# Shaping a nanobody against a calponin-homology domain

The nanobody covered a mostly helical surface where the two ends of the target's chain came together, a patch of aromatic and aliphatic side chains bordered by charged ones. The target was the calponin-homology domain of Xenopus laevis LIM and calponin homology domains-containing protein 1. All structures were predicted, and every verdict on binding was computed from them rather than measured.

Target sequence: DTACMEAQKWIEQVTGKSFGDRDFRTGLENGILLCELLNAIKPGLVKKINRLPTPIAGLDNITLFLRGCKELGLKESQLFDPGDLQDTANRTTGRTSDCNRKLRNVLVTVYWLGKAAN

Starting nanobody: EVQLVESGGGVVQPGRSLRLSCAASGFEFELVDMHWVRQAPGKGLEWIGNILIREGTDYNPSLKSLVTISRDDSTNTLYLQMNSLRAEDTAIYYCARRPTFAPPTIEALDSWGKGTLVTVSS

Predicted structure:
Amino acid sequence: DTACMEAQKWIEQVTGKSFGDRDFRTGLENGILLCELLNAIKPGLVKKINRLPTPIAGLDNITLFLRGCKELGLKESQLFDPGDLQDTANRTTGRTSDCNRKLRNVLVTVYWLGKAAN
Amino acid sequence: EVQLVESGGGVVQPGRSLRLSCAASGFEFELVDMHWVRQAPGKGLEWIGNILIREGTDYNPSLKSLVTISRDDSTNTLYLQMNSLRAEDTAIYYCARRPTFAPPTIEALDSWGKGTLVTVSS
């Protein structure tokens, strides 16, 4: 909870964009803020962000984000899987320890990205 | 409420080893950087090192050969192993946490324990 709030604050500060009413997961699941975060860190890293409101557009953006993280030096062990943000199966059954673990994976990637942006 | 409580300090003879503990509560311990800092009598704060999320440590180069930092995320405990202790290692030892995206400076450490005194004396 605290870690999510700190990550949101940092992302908003770096991108100049807001999560608005969205929480950490819903604010990041379309991948737009994540790609904008990369471009704020290293301009031009993501050439085109897909702004269509579809799950496929979100997956494209998340894939581009993870690829950009690798270009910035993050290792596979530091990267979340796209399903960590877009696994809707767990959302229909309520929260589980797997849901919490998936968000922790996303936070770890954001943490290491922050370190790389140093 | 964030709490950090150091323990394991005391009087130890030169050349001996000592392990300090820091019990943490009130936050997601596994998702933050944890640091050890010390302050010798009459001196300023000296950064010892940190331990990163999941894996990784950084050490003050002058202390690297003498110290090892570890963490146990299942018990929310941070450790500092010190070997071959010298009189100049006499200090109050603090554990502290850094907010995840704060600068890597002592001034950015936002929560500190009260410290544990280590006296290296014959």

Numbering ran sequentially along each chain, without an antibody scheme. One target helix supplied Ala3, Glu6, Ala7 and Trp10, preceded by Asp1 and Thr2 in a loop. The other side of the patch ran from Arg104 to Lys115 and included Val108, Tyr111 and Trp112. All three of the binder's CDR loops reached this surface.

## 1. L31D+T100N

The binder's Leu31, in CDR1, rested on target Ala3 and Arg104, while its Thr100, in CDR3, hydrogen-bonded to target Glu6 and touched Tyr111. Together the changes were predicted to be neutral, so the starting design stayed. Asn100 kept only the backbone bond to Glu6, and Asp31 sat near the like-charged target Asp1. A new salt bridge from binder Asp33 to target Lys115 may have compensated.

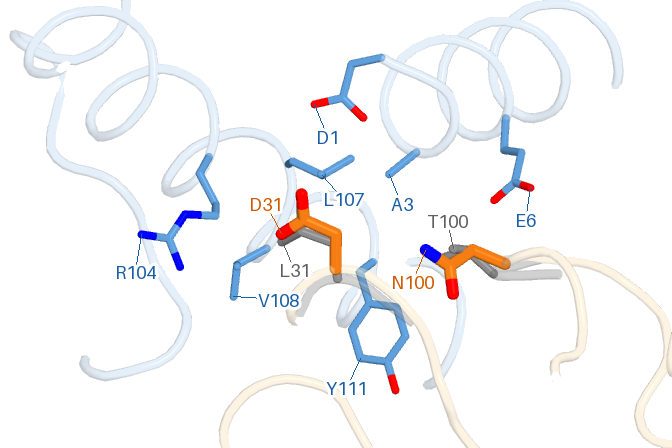
L31D+T100N, with old side chains gray, new ones orange and target residues blue, including Asp1, Ala3, Glu6 and Tyr111. In every panel, a dashed line is a polar contact in that particular model; the description keeps to bonds found in a majority of the models.

## 2. D33I

Asp33 in CDR1 lay against target Tyr111 and hydrogen-bonded to it. The isoleucine variant was predicted to bind worse. No reliable pose emerged, but isoleucine's side chain cannot form hydrogen bonds, which suggested that the polar contact mattered.

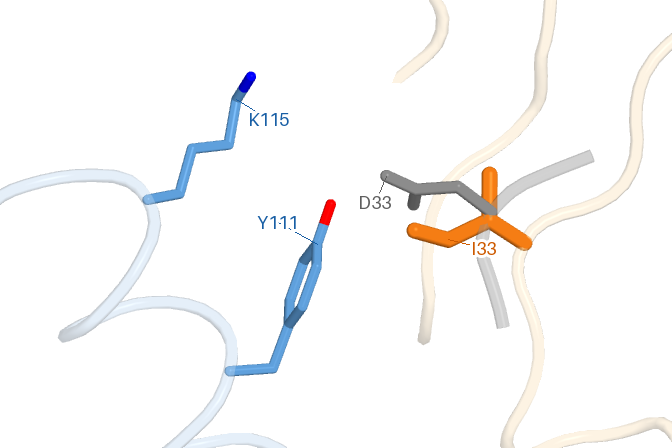
D33I beside target Tyr111 and Lys115.

## 3. T100K

Lysine replaced binder Thr100, the partner of target Glu6 and Tyr111. The predicted effect was negative, and the binder's placement became uncertain. Although lysine can pair with glutamate, a long, charged side chain may have fitted poorly in this partly nonpolar spot.

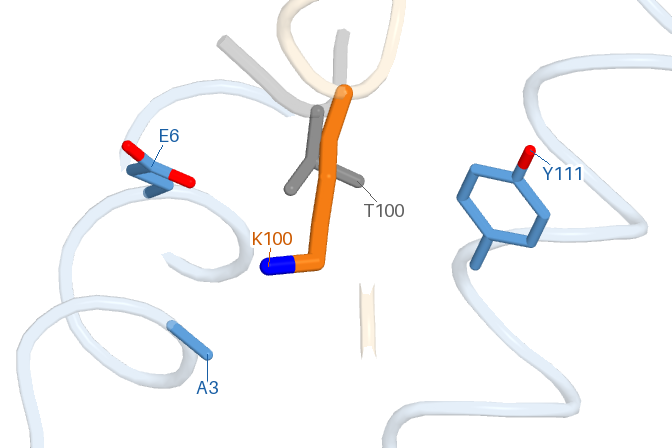
T100K with target Ala3, Glu6 and Tyr111.

## 4. T100N+F101R

Binder Thr100, bonded to target Glu6, changed along with its neighbor Phe101, whose ring lay among target Glu6, Ala7, Trp10, Val110, Tyr111 and Gly114. The pair was computed to be strongly unfavorable and gave no dependable pose. Burying arginine's charge was a plausible cause, though neither change was tested alone.

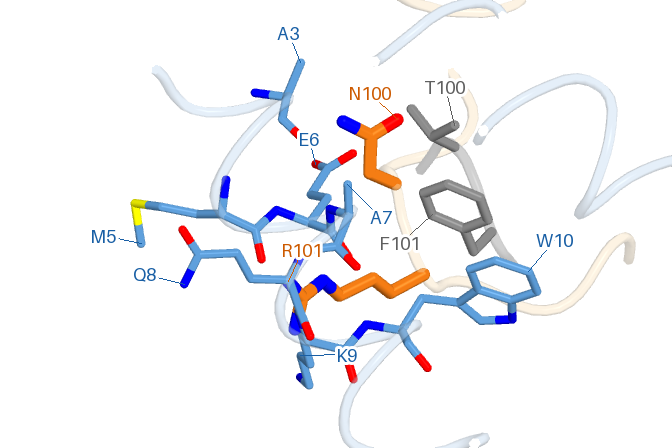
T100N+F101R laid onto the earlier design's pose, near target Glu6, Ala7 and Trp10.

## 5. L52F

Leu52 in CDR2 touched only Trp112 on the target. Phenylalanine was predicted to improve binding, and this variant became the best design so far. The ring reached target Tyr111, Trp112 and Lys115, and binder Asp33 gained a salt bridge to Lys115. Broader packing on the aromatic surface probably outweighed the hydrogen bonds lost by binder Glu28 and Thr100.

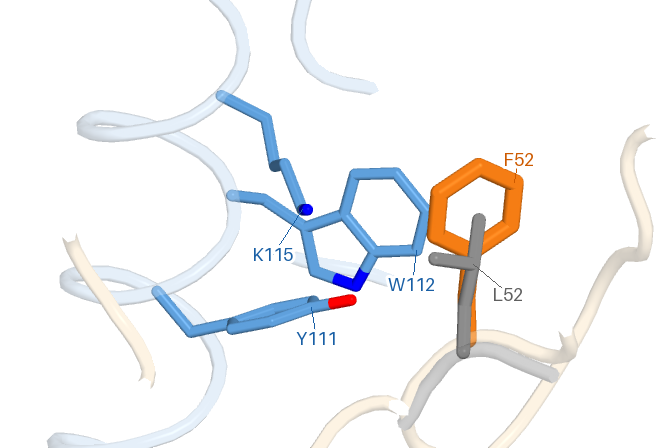
L52F alongside target Tyr111, Trp112 and Lys115.

## 6. E30S

In the best design so far, Glu30 of CDR1 only grazed target Arg104. Serine was predicted to be deleterious. It made similarly faint contact, while binder Glu28 paired with Arg104 and lost its bond to the backbone of target Ala3. Glu30's charge may have mattered more than its light touch suggested.

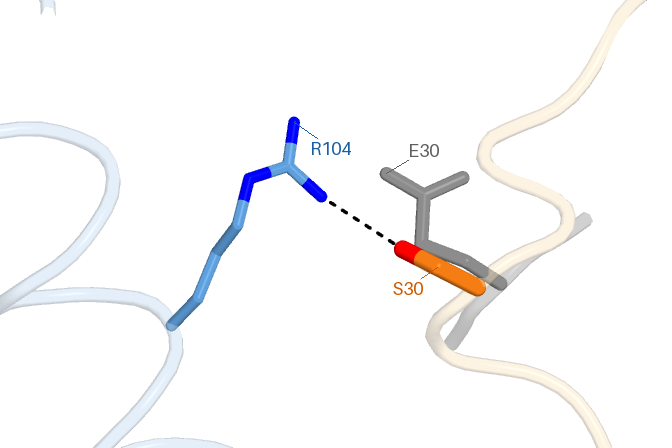
E30S next to target Arg104.

## 7. F101I

Binder Phe101 spanned both target helices, from Ala7 and Trp10 to Val110, Tyr111 and Gly114. With isoleucine there, the design was predicted to bind far worse and could not be placed with confidence. Hydrophobicity was apparently not enough, and branching close to the backbone may have suited the site poorly.

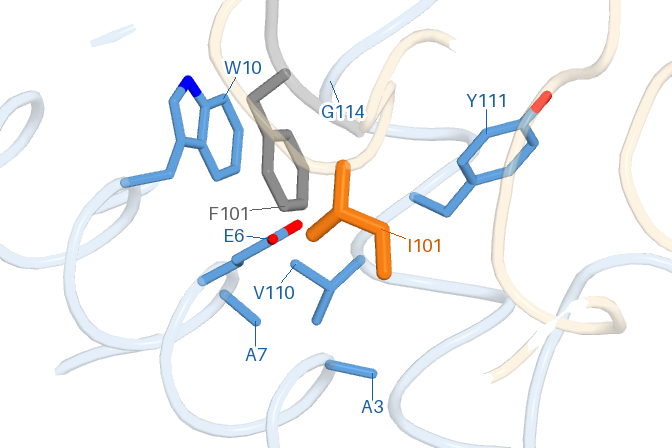
F101I laid onto the earlier design's pose, among target Ala7, Trp10, Val110 and Tyr111.

## 8. F101N

The same binder ring, lodged by target Trp10 and Tyr111, gave way to asparagine. The predicted effect was neutral, and phenylalanine was retained. Asn101 touched Trp10 and hydrogen-bonded to the backbone of target Val110, while binder Arg97 formed a salt bridge with target Glu6. These polar contacts may have made up for the lost packing.

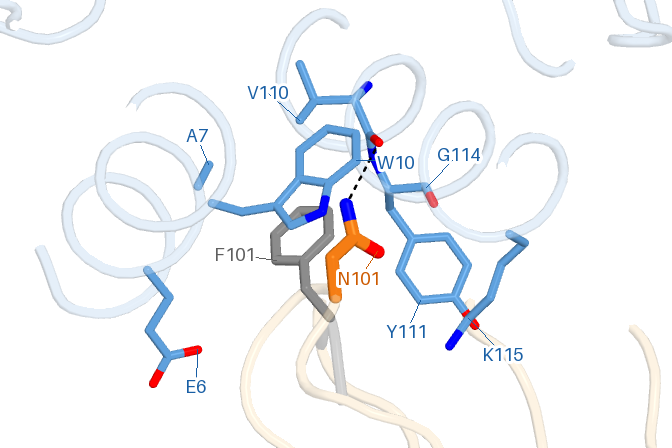
F101N with target Glu6, Trp10, Val110 and Tyr111.

## 9. R54V

Arg54 in CDR2 hydrogen-bonded to target Asn105 and leaned on Val108. Valine was predicted to leave binding about the same and was not adopted. It kept the Val108 contact without the hydrogen bond, while binder Ile53 also reached Val108 and binder Thr100 regained a bond to target Glu6. The arginine therefore seemed dispensable.

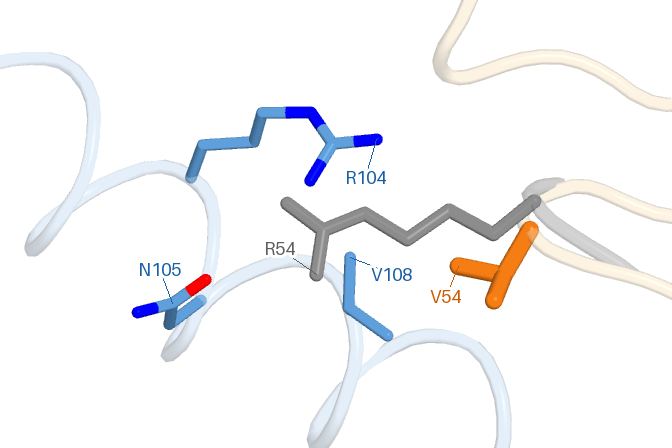
R54V near target Arg104, Asn105 and Val108.

## 10. E28W+R54F

Binder Glu28 bonded to the backbone of target Ala3, close to Asp1, and binder Arg54 contacted target Asn105 and Val108. The two aromatic replacements were predicted to impair binding. Trp28 lay against the target's Asn100, Arg104 and Leu107, and Phe54 stayed on Val108. Both hydrogen bonds were gone. Since valine had been tolerated at 54, position 28 was the likelier cause, although this variant could not separate them.

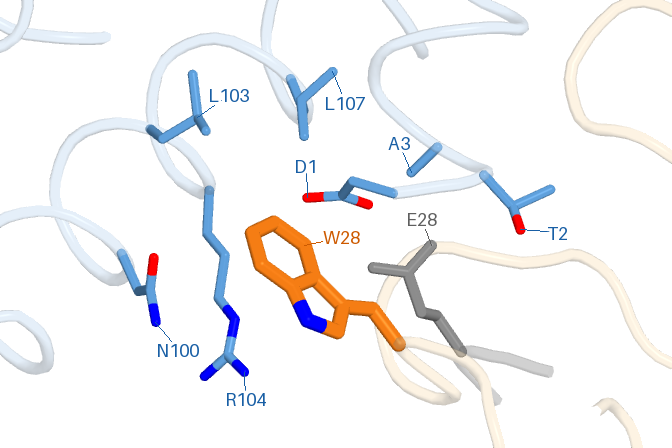
E28W with target Asp1, Ala3, Asn100, Arg104 and Leu107.

## 11. F101L

Leucine took the place of binder Phe101 between the two target helices. This was computed to be unfavorable. Leu101 still met target Trp10, Tyr111 and Gly114 but no longer Glu6, Ala7 or Val110. It probably filled the site less well than the ring, without offering asparagine's hydrogen bond.

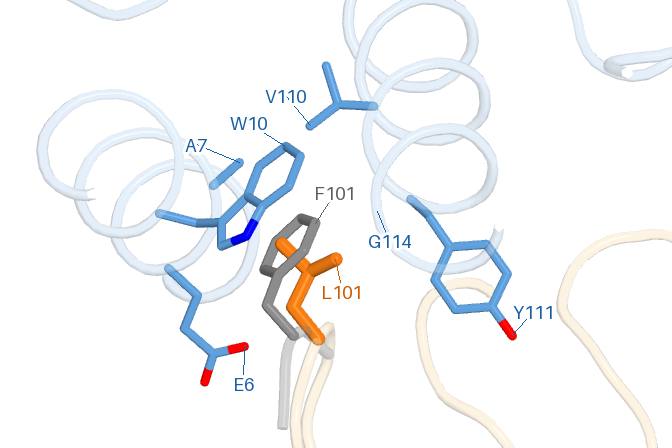
F101L among target Ala7, Trp10, Val110, Tyr111 and Gly114.

## 12. E28R

This change reversed the charge of binder Glu28, which sat near target Asp1 and bonded to the backbone of Ala3. The predicted effect was strongly negative, and no trustworthy pose was found. A carboxylate can accept hydrogen bonds from exposed backbone amides at the start of a helix. Arginine's side chain cannot, which may have outweighed any attraction to Asp1.

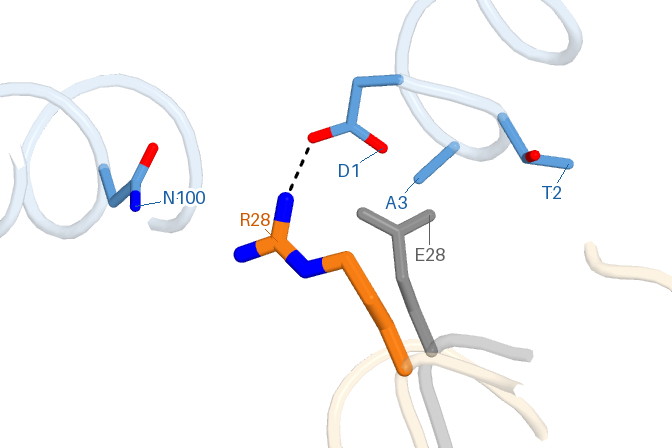
E28R beside target Asp1, Thr2 and Ala3.

## 13. V32Y

Val32 in CDR1 had no consistent contact with the target. Tyrosine was predicted to be beneficial and joined L52F in the best design so far. It lay against target Glu6 and hydrogen-bonded to it, and the backbone of binder Thr100 bonded to Glu6 too. The longer side chain apparently bridged a gap that valine could not.

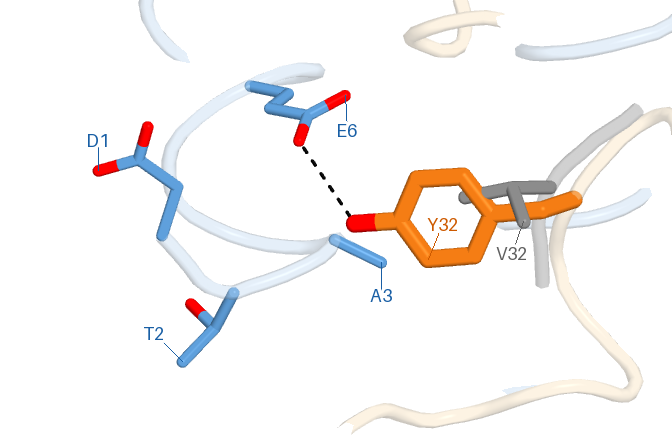
V32Y with target Asp1, Thr2, Ala3 and Glu6.

## 14. L31F

Binder Leu31 sat against target Ala3 and Arg104. Phenylalanine was computed to be neutral, so leucine stayed. The ring kept both contacts and added target Leu107, suggesting that extra packing here counted for little.

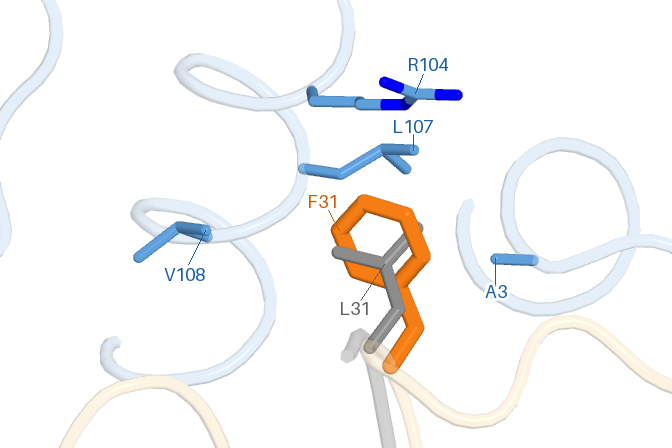
L31F near target Ala3, Arg104 and Leu107.

## 15. T100L

Binder Thr100 held target Glu6 through both backbone and side chain, and touched Tyr111. The leucine variant was predicted to bind better and was carried forward. Leu100 kept the backbone bond and nestled against target Ala3, Glu6 and Tyr111. Nonpolar bulk seemed more useful here than threonine's hydroxyl or lysine's charge.

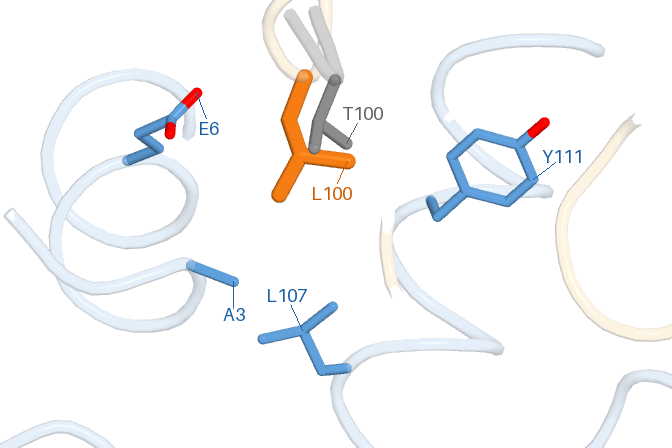
T100L among target Ala3, Glu6, Leu107 and Tyr111.

## 16. R54D+D58N

In CDR2, Arg54 contacted target Asn105 and Val108, whereas Asp58 had no lasting target partner. The combination was computed to be favorable and became the best design so far. Binder Asp54 and Ile53 now touched target Trp112, although binder Phe52 lost that contact, and Asn58 remained without a partner. Removing a positive charge near target Arg104 may have helped, but neither change could be credited alone.

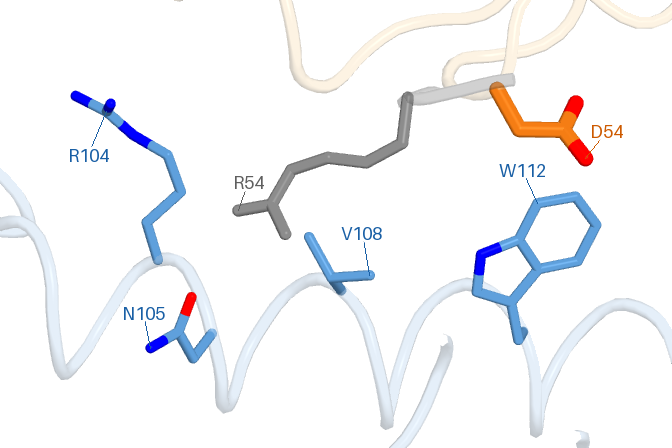
R54D with target Arg104, Asn105, Val108 and Trp112.

## 17. L31W

Binder Leu31 by now rested on target Arg104 and Leu107. Tryptophan was predicted to be neutral and was not kept. It also reached target Ala3 and Val108, but binder Ile53 lost touch with target Val108 and Trp112. The larger ring seemed to trade one set of contacts for another.

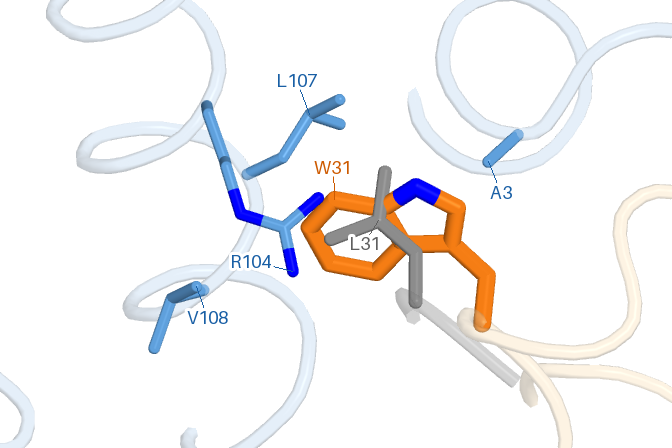
L31W beside target Ala3, Arg104, Leu107 and Val108.

## 18. I53T

Ile53 in CDR2 lay across target Val108, Tyr111 and Trp112. Threonine was predicted to impair binding severely. Only the Tyr111 contact survived, and binder Asp110 came close to the like-charged target Glu6. The smaller, more polar side chain probably left this hydrophobic patch poorly covered.

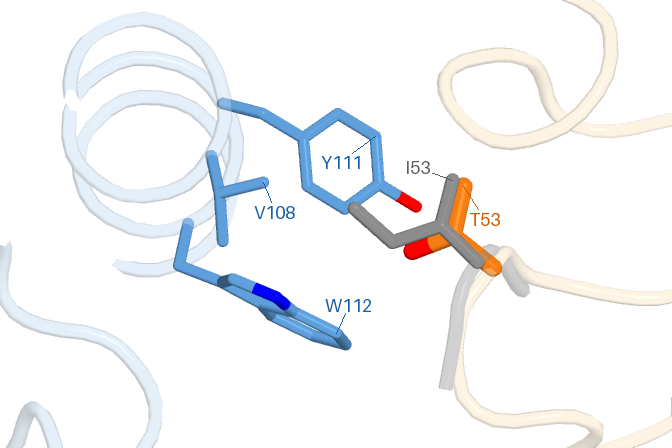
I53T with target Val108, Tyr111 and Trp112.

## The final design

The best design overall was variant 16, which carried V32Y+L52F+R54D+D58N+T100L. It was predicted to bind far better than the start, and its interface was modelled with confidence.

Final sequence: EVQLVESGGGVVQPGRSLRLSCAASGFEFELYDMHWVRQAPGKGLEWIGNIFIDEGTNYNPSLKSLVTISRDDSTNTLYLQMNSLRAEDTAIYYCARRPLFAPPTIEALDSWGKGTLVTVSS

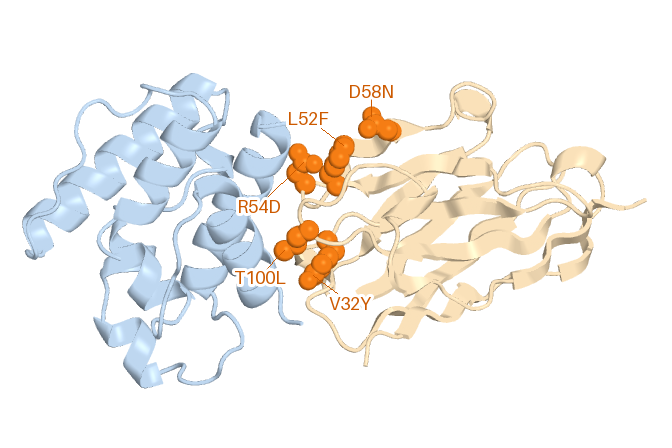
The whole final complex, with the target pale blue, the binder pale orange and side chains that differ from the start as orange spheres.

## What this target wants from a binder

The predictions favored a well-fitted nonpolar core on the binder: Phe101 between the target helices, Ile53 across target Val108, Tyr111 and Trp112, an aromatic ring at 52 and leucine at 100. At binder position 101, asparagine with its hydrogen bond to the target backbone was the only tested substitute to match phenylalanine.

Around that core they favored specific polar partners. Binder Tyr32 met target Glu6, binder Asp33 met target Tyr111 and Lys115, and binder Glu30 met target Arg104. Glutamate was also preferred at binder position 28, although the final contacts did not show why. Binder position 31 tolerated varied side chains without gain, and Asp54 with Asn58 was favored as a pair.

On the binder, the predictions argued against positive charge at 28 or 100, branched aliphatic side chains and probably arginine at 101, a small polar residue at 53, and removal of the acids at 30 or 33.